The target was a hemerythrin-like metal-binding domain protein from Bacillota.

Target sequence: MAYTLTSDLVTNNSMIDTQHKQLFDAINTLLEACSKGQGRAEIGKTLDFLSKYVDKHFSDEERLQRQYAYPEYEKHHKFHEEYKKTIRELQQELNQNGANIALVAKVNTAIGGWLVNHIKREDLKMAQYIREHQK

Starting nanobody, numbered sequentially along the chain: EVQLVESGGGLVQAGGSLRLSCAASGFTGSDILMTWYRQAPGKEREWVAAINDDGVTSYADSVKGRFTISRDNSKNTVYLQMNSLKPEDTAVYYCNVRFRSRSGRNESYWGQGTQVTVSS

The predicted pose of the binder on its target:
């Protein structure tokens, strides 16, 4: 399954949209590695990259929110912390059990699907607020 | 150690005014955001107003035009001027600070709250 930055996910904030595209590319790379039956070490490297990029993206996004005194900063931060926790749990599951059907299902629902919904429900709203309060 | 101390709460008649203060100390960081929240009995904590390092402010719709958030950069103190108070403004008011630490981490701290009671 391939995740792409479809028009309904575009925030029109260039940093955010660029980083969302990079997140989708990382998720797709992880799913492809699993589909090809790559070993635990290679899949682990891909998941580690996703984890580090997620940390960077959320930090950048939250800094932008502080710069604009975004009203829903606390709610947004809590969602970000939940996602990072889910990724850490996925890293542990890979290390213990290897890549299997259950792991792939979790990547699609809890990582890929969650991110799509988060962008639709929260990031579009944030980007709109920022546009309305620029300058 | 980070401390936030709210003050200025009290009992006031509907239509009256109060000025809350939040004195923040014990932190060093950048990209500072200070926020007032409130929580009425039996309700969830509600965002009220925020102000950042650059003086950018934001307000909940329920308080726009009645409340003004401001800050004194020299004292790391944030104020909430509350005018035209209504009984539904009755709540414990909490101050929160968020900032980026010198190590690059996002930090968040809460005060203990100050009670505001608006009687009819």
């Amino acid at each position: 399954m391939a995740y792409t930055l479809t028009s309904d996910l575009v925030t029109n904030n260039s940093m955010i949209d660029t980083q969302h595209k990079q997140l989708f590319d990382a998720i797709n790379t992880l799913l492809e590695a699993c589909s090809k039956g790559q070993g635990r070490a290679e899949i682990g490297k891909t998941l580690d990259f996703l984890s580090k990029y997620v940390d960077k993206h959320f930090s950048d996004e939250e800094r932008l929110q502080r710069q604009y005194a975004y009203p829903e900063y606390e709610k947004h931060h809590k969602f970000h912390e939940e996602y990072k926790k889910t990724i850490r749990e996925l890293q542990q599951e890979l290390n213990q059990n290897g890549a299997n059907i259950a792991l792939v299902a979790k990547v699609n629902t809890a990582i890929g699907g969650w991110l799509v919904n988060h962008i639709k429900r929260e990031d579009l709203k944030m980007a709109q607020y920022i546009r309305e309060h620029q300058k | 150690e980070v401390q936030l101390v709210e003050s200025g709460g009290g009992l006031v008649q509907a239509g009256g005014s109060l000025r809350l203060s939040c004195a923040a100390s014990g932190f060093t960081g950048s990209d500072i955001l200070m926020t007032w929240y409130r929580q009425a009995p039996g309700k969830e904590r509600e965002w009220v107003a925020a102000i950042n390092d650059d003086g950018v402010t934001s307000y909940a719709d329920s308080v726009k035009g009645r409340f003004t958030i401001s800050r004194d950069n020299s004292k790391n103190t944030v104020y909430l001027q509350m005018n035209s108070l209504k009984p539904e403004d009755t709540a414990v008011y909490y101050c929160n600070v968020r900032f980026r630490s010198r190590s690059g981490r996002n930090e968040s701290y809460w005060g203990q709250g100050t009670q505001v009671t608006v009687s009819s």

Every structure and binding outcome here is a prediction from a modeled interface, not a measurement.

## Variant 1: Leu33

The binder's Leu33, in CDR1, lay against target Arg66 and Ala69. Swapping in p.Leu33Ile left a weaker predicted binder than the starting design. The complex could not be modeled reliably, so any role for isoleucine's branching near the backbone remained a guess.

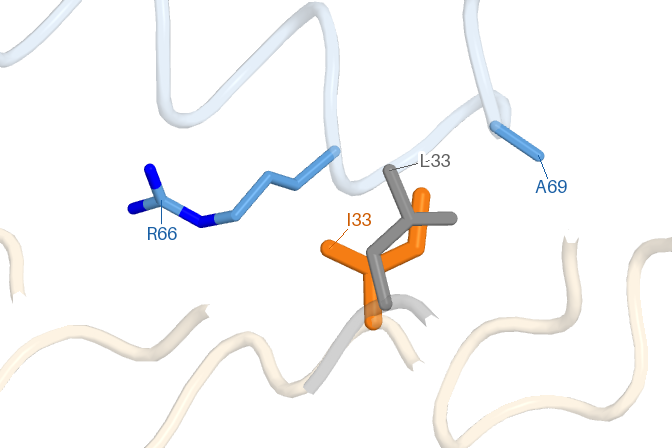
The p.Leu33Ile change beside target Arg66 and Ala69, with the old side chain gray, the new one orange and the target blue. Only one of the repeated predictions is pictured each time, with dashes for its possible hydrogen bonds; a bond that most other predictions lack is treated as absent in the text.

## Variant 2: Ser58

In CDR2, Ser58 touched the target's loop residue Ala69 and hydrogen-bonded to its backbone. The change p.Ser58Glu yielded a binder predicted to grip less firmly than the starting design. No dependable pose emerged; a long, charged side chain probably suited this close backbone contact poorly.

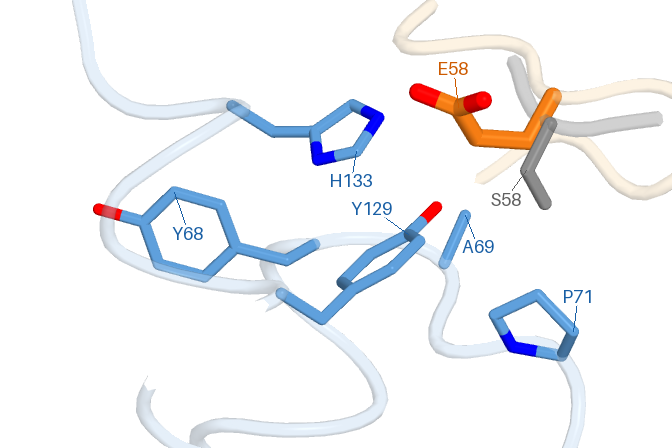
The p.Ser58Glu change near target Tyr68, Ala69 and Pro71.

## Variant 3: Asp31

Asp31 of CDR1 made a backbone hydrogen bond to target Arg66. When the binder took on p.Asp31Ser, predicted binding improved, and this variant became the current lead.

Ser31 had no persistent contact, but its surroundings shifted. Binder Ile32 replaced Leu33 against target Arg66, Leu33 reached target Tyr73, and binder Asn96 met target Glu74. Binder Arg100 moved away from the like-charged target Arg63, while framework Trp47 lost its hydrogen bond to target Pro71. The gain presumably came from this resettling.

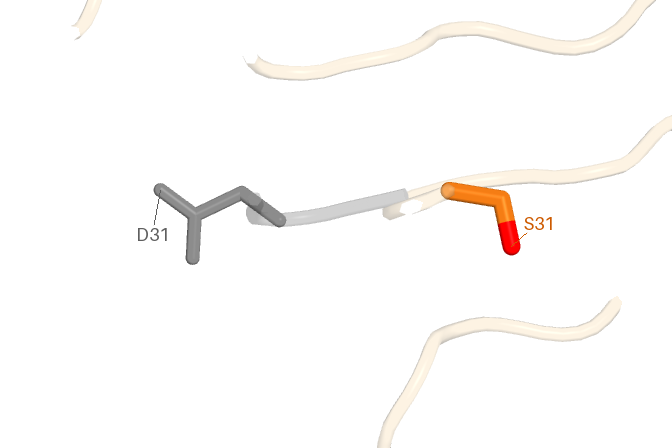
The p.Asp31Ser change, with the old binder laid onto the new pose and no target residue close enough to draw.

## Variant 4: Arg100

In the current lead, Arg100 of CDR3 sat near target Arg66, positive beside positive. The modeled complex suggested that p.Arg100Glu tightened binding greatly, and the change was carried forward.

Glu100 found no stable partner, so relief of repulsion was the likely reason. Binder Trp47 regained its bond to the target Pro71 backbone, while binder Asn96 and Ser108 lost contacts with target Glu74.

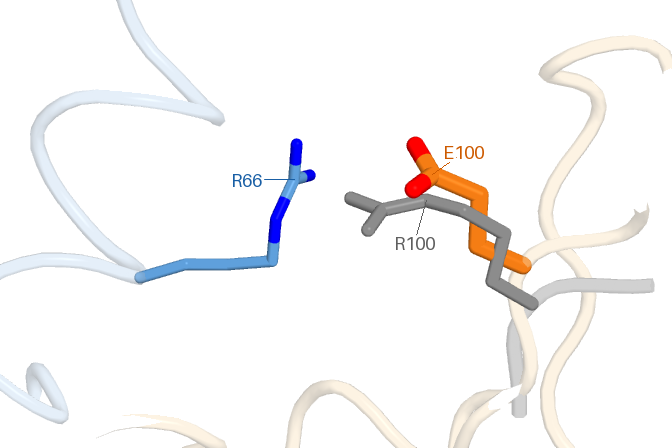
The p.Arg100Glu change beside target Arg66.

## Variant 5: Ala50

Ala50 of CDR2 only grazed target Ala69. The p.Ala50Tyr variant was expected to bind far more weakly than the current lead. Its placement was uncertain, perhaps because an aromatic ring could not fit between the binder and the target loop.

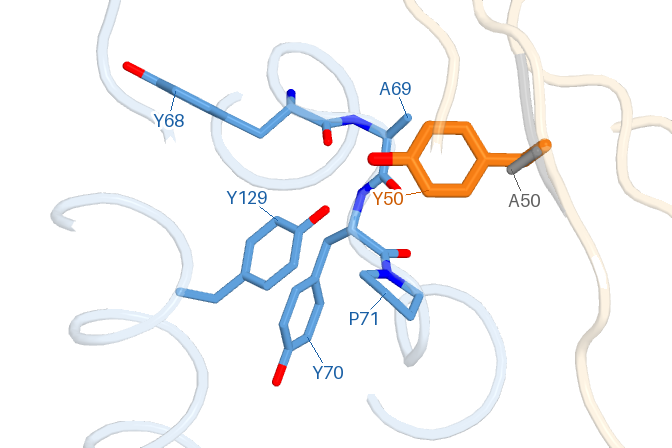
The p.Ala50Tyr variant laid onto the earlier pose, near target Tyr68, Ala69 and Pro71.

## Variant 6: Phe99

Phe99 of CDR3 had no lasting contact with the target. Here p.Phe99Tyr made for a much worse predicted binder than the current lead. Tyr99 had no lasting contact either, leaving the cost of the added hydroxyl unexplained.

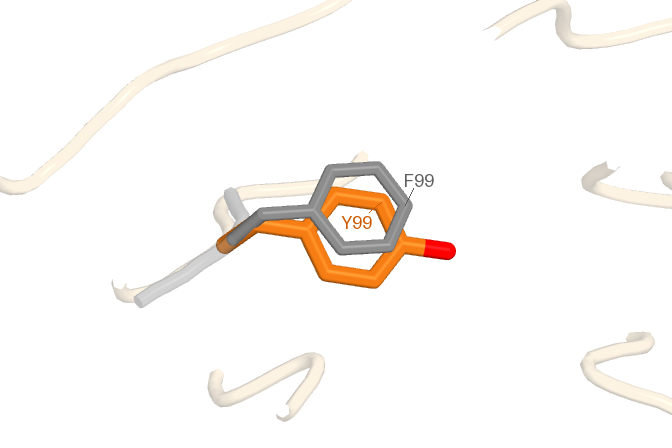
The p.Phe99Tyr change, with no target residue close enough to draw.

## Variant 7: Ile32, Asp53 and Asn106

Ile32 of CDR1 rested on target Arg66, Asp53 of CDR2 had no regular partner, and Asn106 of CDR3 brushed target Arg66 and Tyr73. Swapping in p.Ile32Arg, p.Asp53Gln and p.Asn106Asp left a weaker predicted binder than the current lead.

Binder Arg32 now lay against target Arg66, and Asp106 approached target Glu62, while Gln53 stayed unengaged. Both like-charge pairings could have hurt, but their effects were not separable.

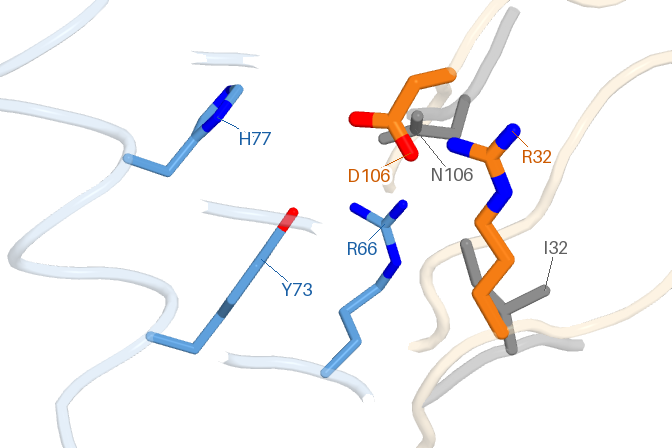
The p.Asn106Asp and p.Ile32Arg changes near target Arg66, Tyr73 and His77.

## Variant 8: Asn106

Asn106, with its light touch on target Arg66 and Tyr73, was next changed alone. The p.Asn106Asp variant was predicted to grip far less firmly than the current lead. Yet Asp106 formed a salt bridge with target Arg66, and binder Ser108 hydrogen-bonded to target Glu74. These favorable-looking contacts did not account for the loss.

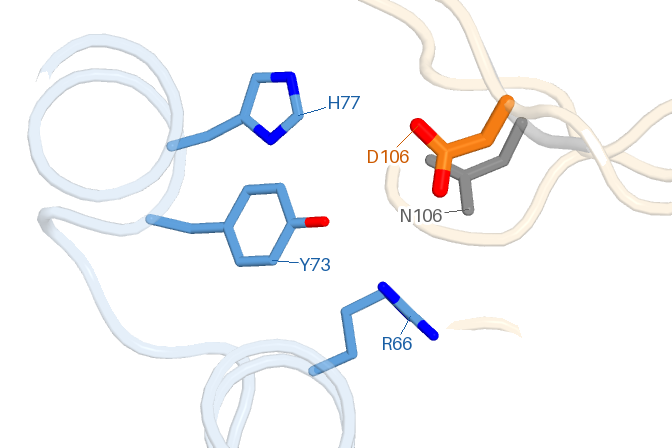
The p.Asn106Asp change near target Arg66, Tyr73 and His77.

## Variant 9: Asn106

The change p.Asn106Gln lengthened the same lightly engaged side chain while keeping its neutral amide. The result was a large predicted loss against the current lead. Gln106 hydrogen-bonded to target Arg66, and binder Asn96 met target Glu74. Again, added contacts were a poor guide to the outcome.

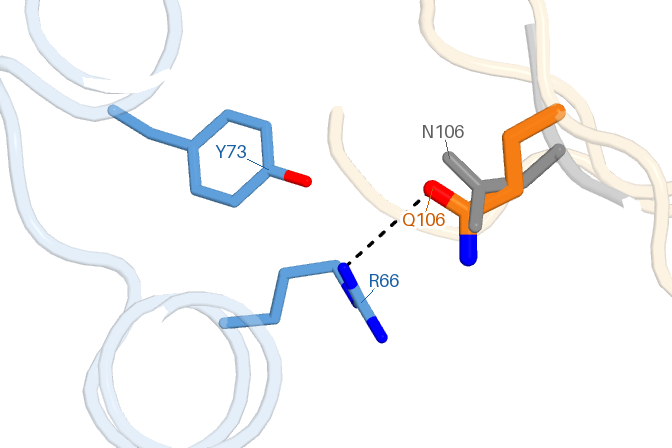
The p.Asn106Gln change beside target Arg66 and Tyr73.

## Variant 10: Ser58, Asn96 and Ser108

Ser58 bonded to the target Ala69 backbone, while Asn96 and Ser108 of CDR3 skimmed target Glu74. The model suggested that p.Ser58Asp, p.Asn96Thr and p.Ser108His together loosened binding greatly relative to the current lead. There was no trustworthy pose. An acid at binder position 58 echoed variant 2, though any of the changes could have been responsible.

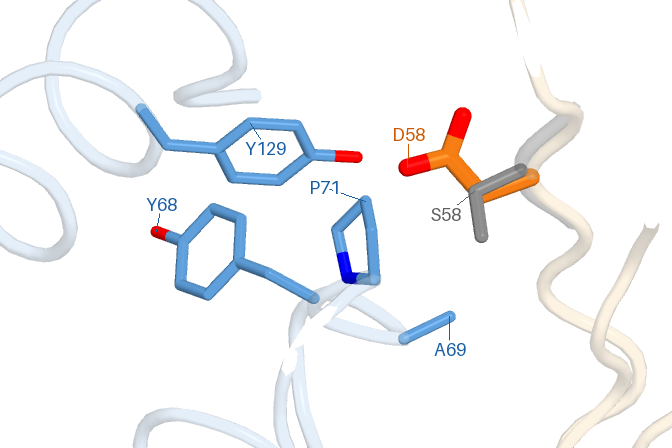
The p.Ser58Asp change laid onto the earlier pose, near target Tyr68, Ala69 and Pro71.

## Variant 11: Leu33

In the current lead, binder Leu33 lay against target Ala69 and Tyr73. On this background, the p.Leu33Ile variant was expected to bind about as tightly as the lead, and it was not kept.

Ile33 traded target Tyr73 for Arg66. Binder Ser31 gained hydrogen bonds to target Arg66, and binder Arg98 gained one to target His77. Binder Ile32 left Arg66, and Trp47 lost its bond to target Pro71. These exchanges apparently balanced, and the contrast with variant 1 suggested that tolerance for isoleucine depended on the surrounding sequence.

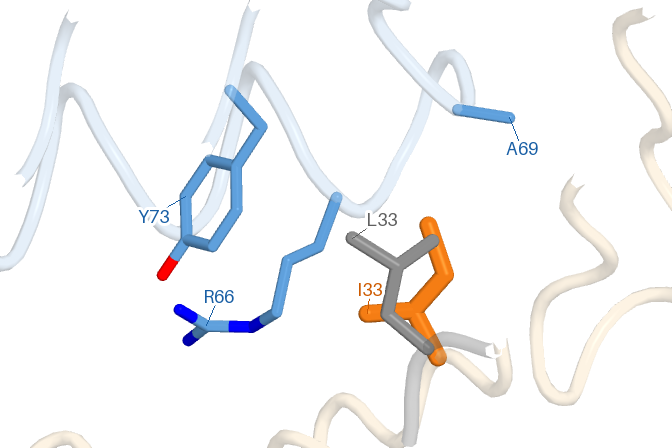
The p.Leu33Ile change among target Arg66, Ala69 and Tyr73.

## Variant 12: Leu33

The change p.Leu33Trp put a large indole where leucine had met target Ala69 and Tyr73. It made for a much worse predicted binder than the current lead. No convincing pose was found, and the ring was probably too bulky for the space.

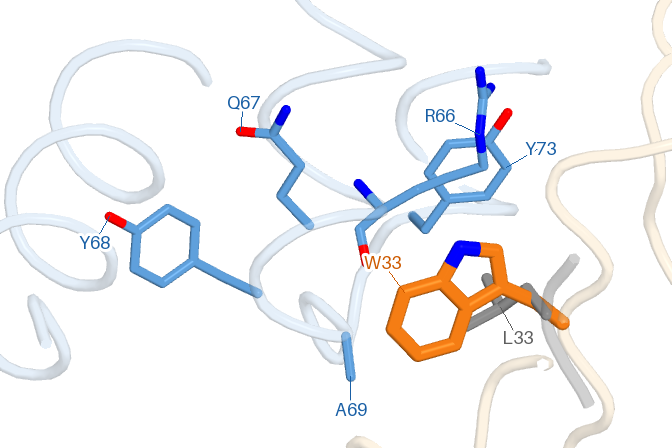
The p.Leu33Trp variant laid onto the earlier pose, near target Arg66, Ala69 and Tyr73.

## Variant 13: Val56, Asn96 and Ser108

Val56 of CDR2 leaned on target Tyr68, and binder Asn96 and Ser108 lay at the edge of target Glu74. Swapping in p.Val56Ile, p.Asn96Glu and p.Ser108Asp left a far weaker predicted binder than the current lead. The pose was unreliable. New acids beside Glu74 might have been repelled, but the isoleucine could not be excluded as a cause.

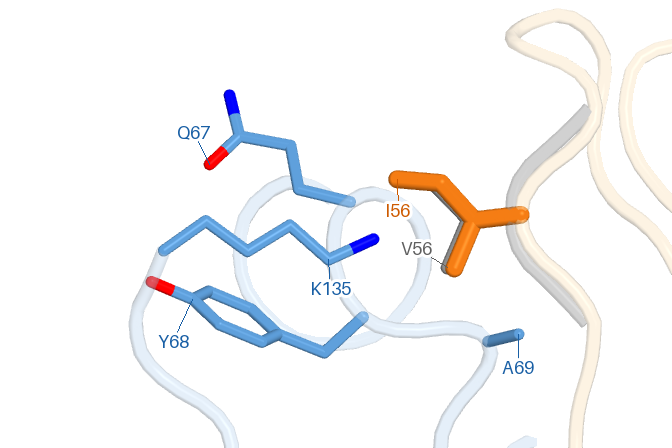
The p.Val56Ile change laid onto the earlier pose, near target Gln67, Tyr68 and Ala69.

## Variant 14: Asn52, Val56 and Ser108

Asn52 of CDR2 hydrogen-bonded to the backbone of target Arg66 and Gln67, binder Val56 contacted target Tyr68, and binder Ser108 grazed target Glu74. Together, p.Asn52Gln, p.Val56Met and p.Ser108Arg yielded a binder predicted to grip far less firmly than the current lead. The model settled on no clear arrangement. Each side chain had grown, and disturbing the backbone bonds was one plausible cause.

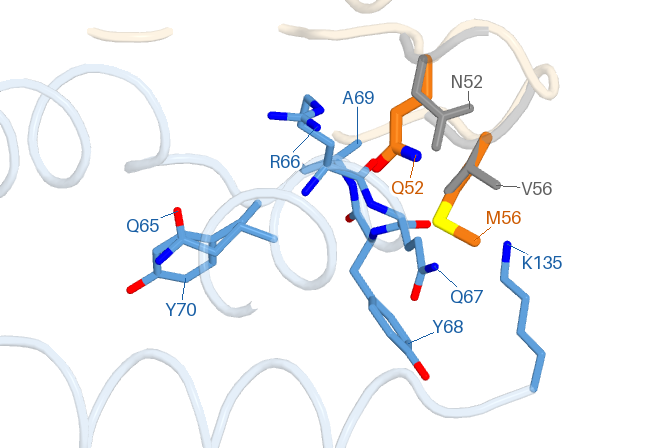
The p.Asn52Gln and p.Val56Met changes laid onto the earlier pose, near target Arg66, Gln67 and Tyr68.

## Variant 15: Val56

The change p.Val56Gly removed the binder side chain that met target Tyr68. The result was a large predicted loss against the current lead. Gly56 only brushed target Ala69, suggesting that valine's hydrophobic contact mattered, although glycine may also have made CDR2 more flexible.

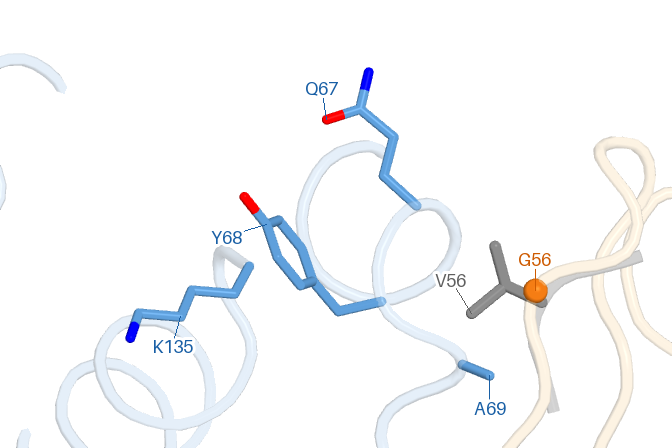
The p.Val56Gly change near target Gln67, Tyr68 and Ala69.

## Variant 16: Arg98, Phe99 and Asn106

In CDR3, Arg98 lay against target Tyr73 and His77 and formed a salt bridge with Glu74. Binder Phe99 was unengaged, and Asn106 brushed target Arg66 and Tyr73. The modeled complex suggested that p.Arg98Ala, p.Phe99Tyr and p.Asn106Ser together tightened binding greatly, and this variant became the current lead.

Ala98 kept the contact with target Tyr73, Tyr99 grazed target Arg66, and Ser106 hydrogen-bonded to target Glu62 and Arg66. Binder Ser31 and Leu33 also engaged Arg66, while Ile32 left it and Trp47 lost its bond to target Pro71. Smaller side chains may have let CDR3 settle closer. No single change could take the credit, and p.Phe99Tyr alone had been predicted to do considerable harm.

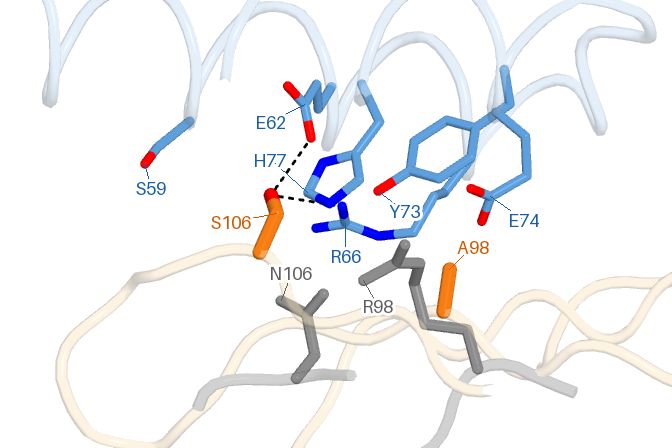
The p.Arg98Ala and p.Asn106Ser changes near target Glu62, Arg66, Tyr73 and Glu74.

## Variant 17: Gly104, Arg105 and Ser108

In CDR3, Gly104 made a backbone hydrogen bond to target Ser59, Arg105 skimmed that serine, and Ser108 hydrogen-bonded to target Glu74. The variant with p.Gly104Pro, p.Arg105Lys and p.Ser108Arg was expected to bind more weakly than the current lead.

Pro104 kept the backbone bond, Lys105 had no firm contact, and Arg108 lay against target Glu74 and His77, forming a salt bridge with the glutamate. The contacts offered no clear explanation, though proline might have strained the loop.

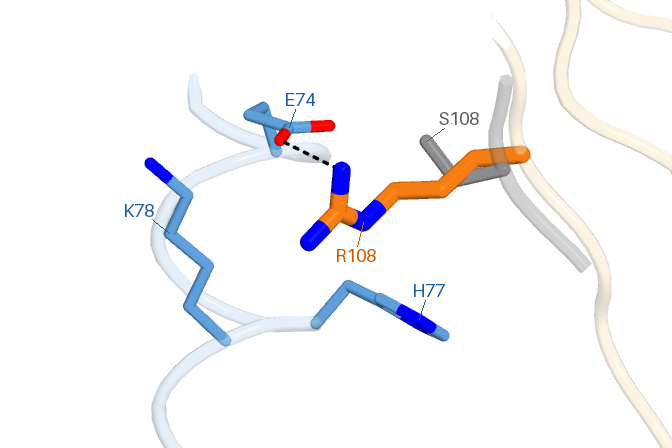
The p.Ser108Arg change near target Glu74, His77 and Lys78.

## The resulting design

Variant 16 was the best overall, carrying p.Asp31Ser, p.Arg98Ala, p.Phe99Tyr, p.Arg100Glu and p.Asn106Ser. Its interface was modeled with confidence, and its predicted binding was far better than at the start.

Final sequence: EVQLVESGGGLVQAGGSLRLSCAASGFTGSSILMTWYRQAPGKEREWVAAINDDGVTSYADSVKGRFTISRDNSKNTVYLQMNSLKPEDTAVYYCNVAYESRSGRSESYWGQGTQVTVSS

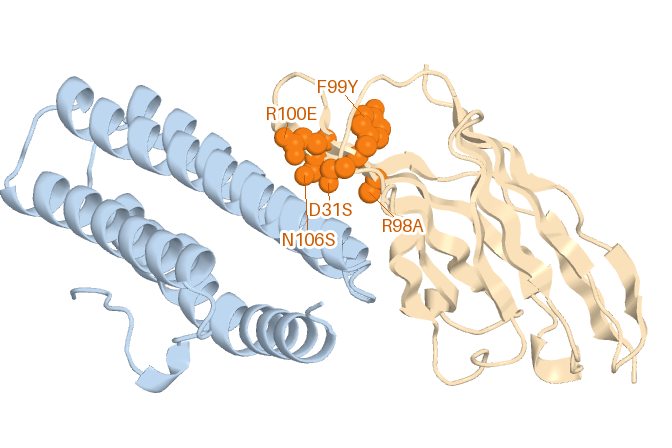
The whole final complex, with the target pale blue, the binder pale orange and the changed side chains as orange spheres.

## What the predictions favored

Around the target's helical Arg66, the predictions favored small polar groups and a well-placed acid. Binder Ser31 and Ser106 hydrogen-bonded to it, Ser106 also reached target Glu62, and binder Glu100 ultimately formed salt bridges with target Arg63 and Arg66. The backbone of binder Gly104 held target Ser59.

Across the target's stretch from Arg66 to Tyr73, they favored compact hydrophobic side chains: binder Leu33 on Arg66, Ala69 and Tyr73, Val56 on Tyr68, and Ala98 on Tyr73. Short, neutral Asn52 and Ser58 of the binder bonded to the target backbone. Framework Trp47 covered target Pro71, while binder Trp110 and Ser108 met target Glu74.

The things to avoid were positive charge near target Arg66, aromatic bulk at binder positions 33 and 50, an acid at 58, glycine at 56, and aspartate or glutamine at 106. A salt bridge alone did not ensure better predicted binding: variants that gained one fell behind, and the best design gave up the one at binder position 98.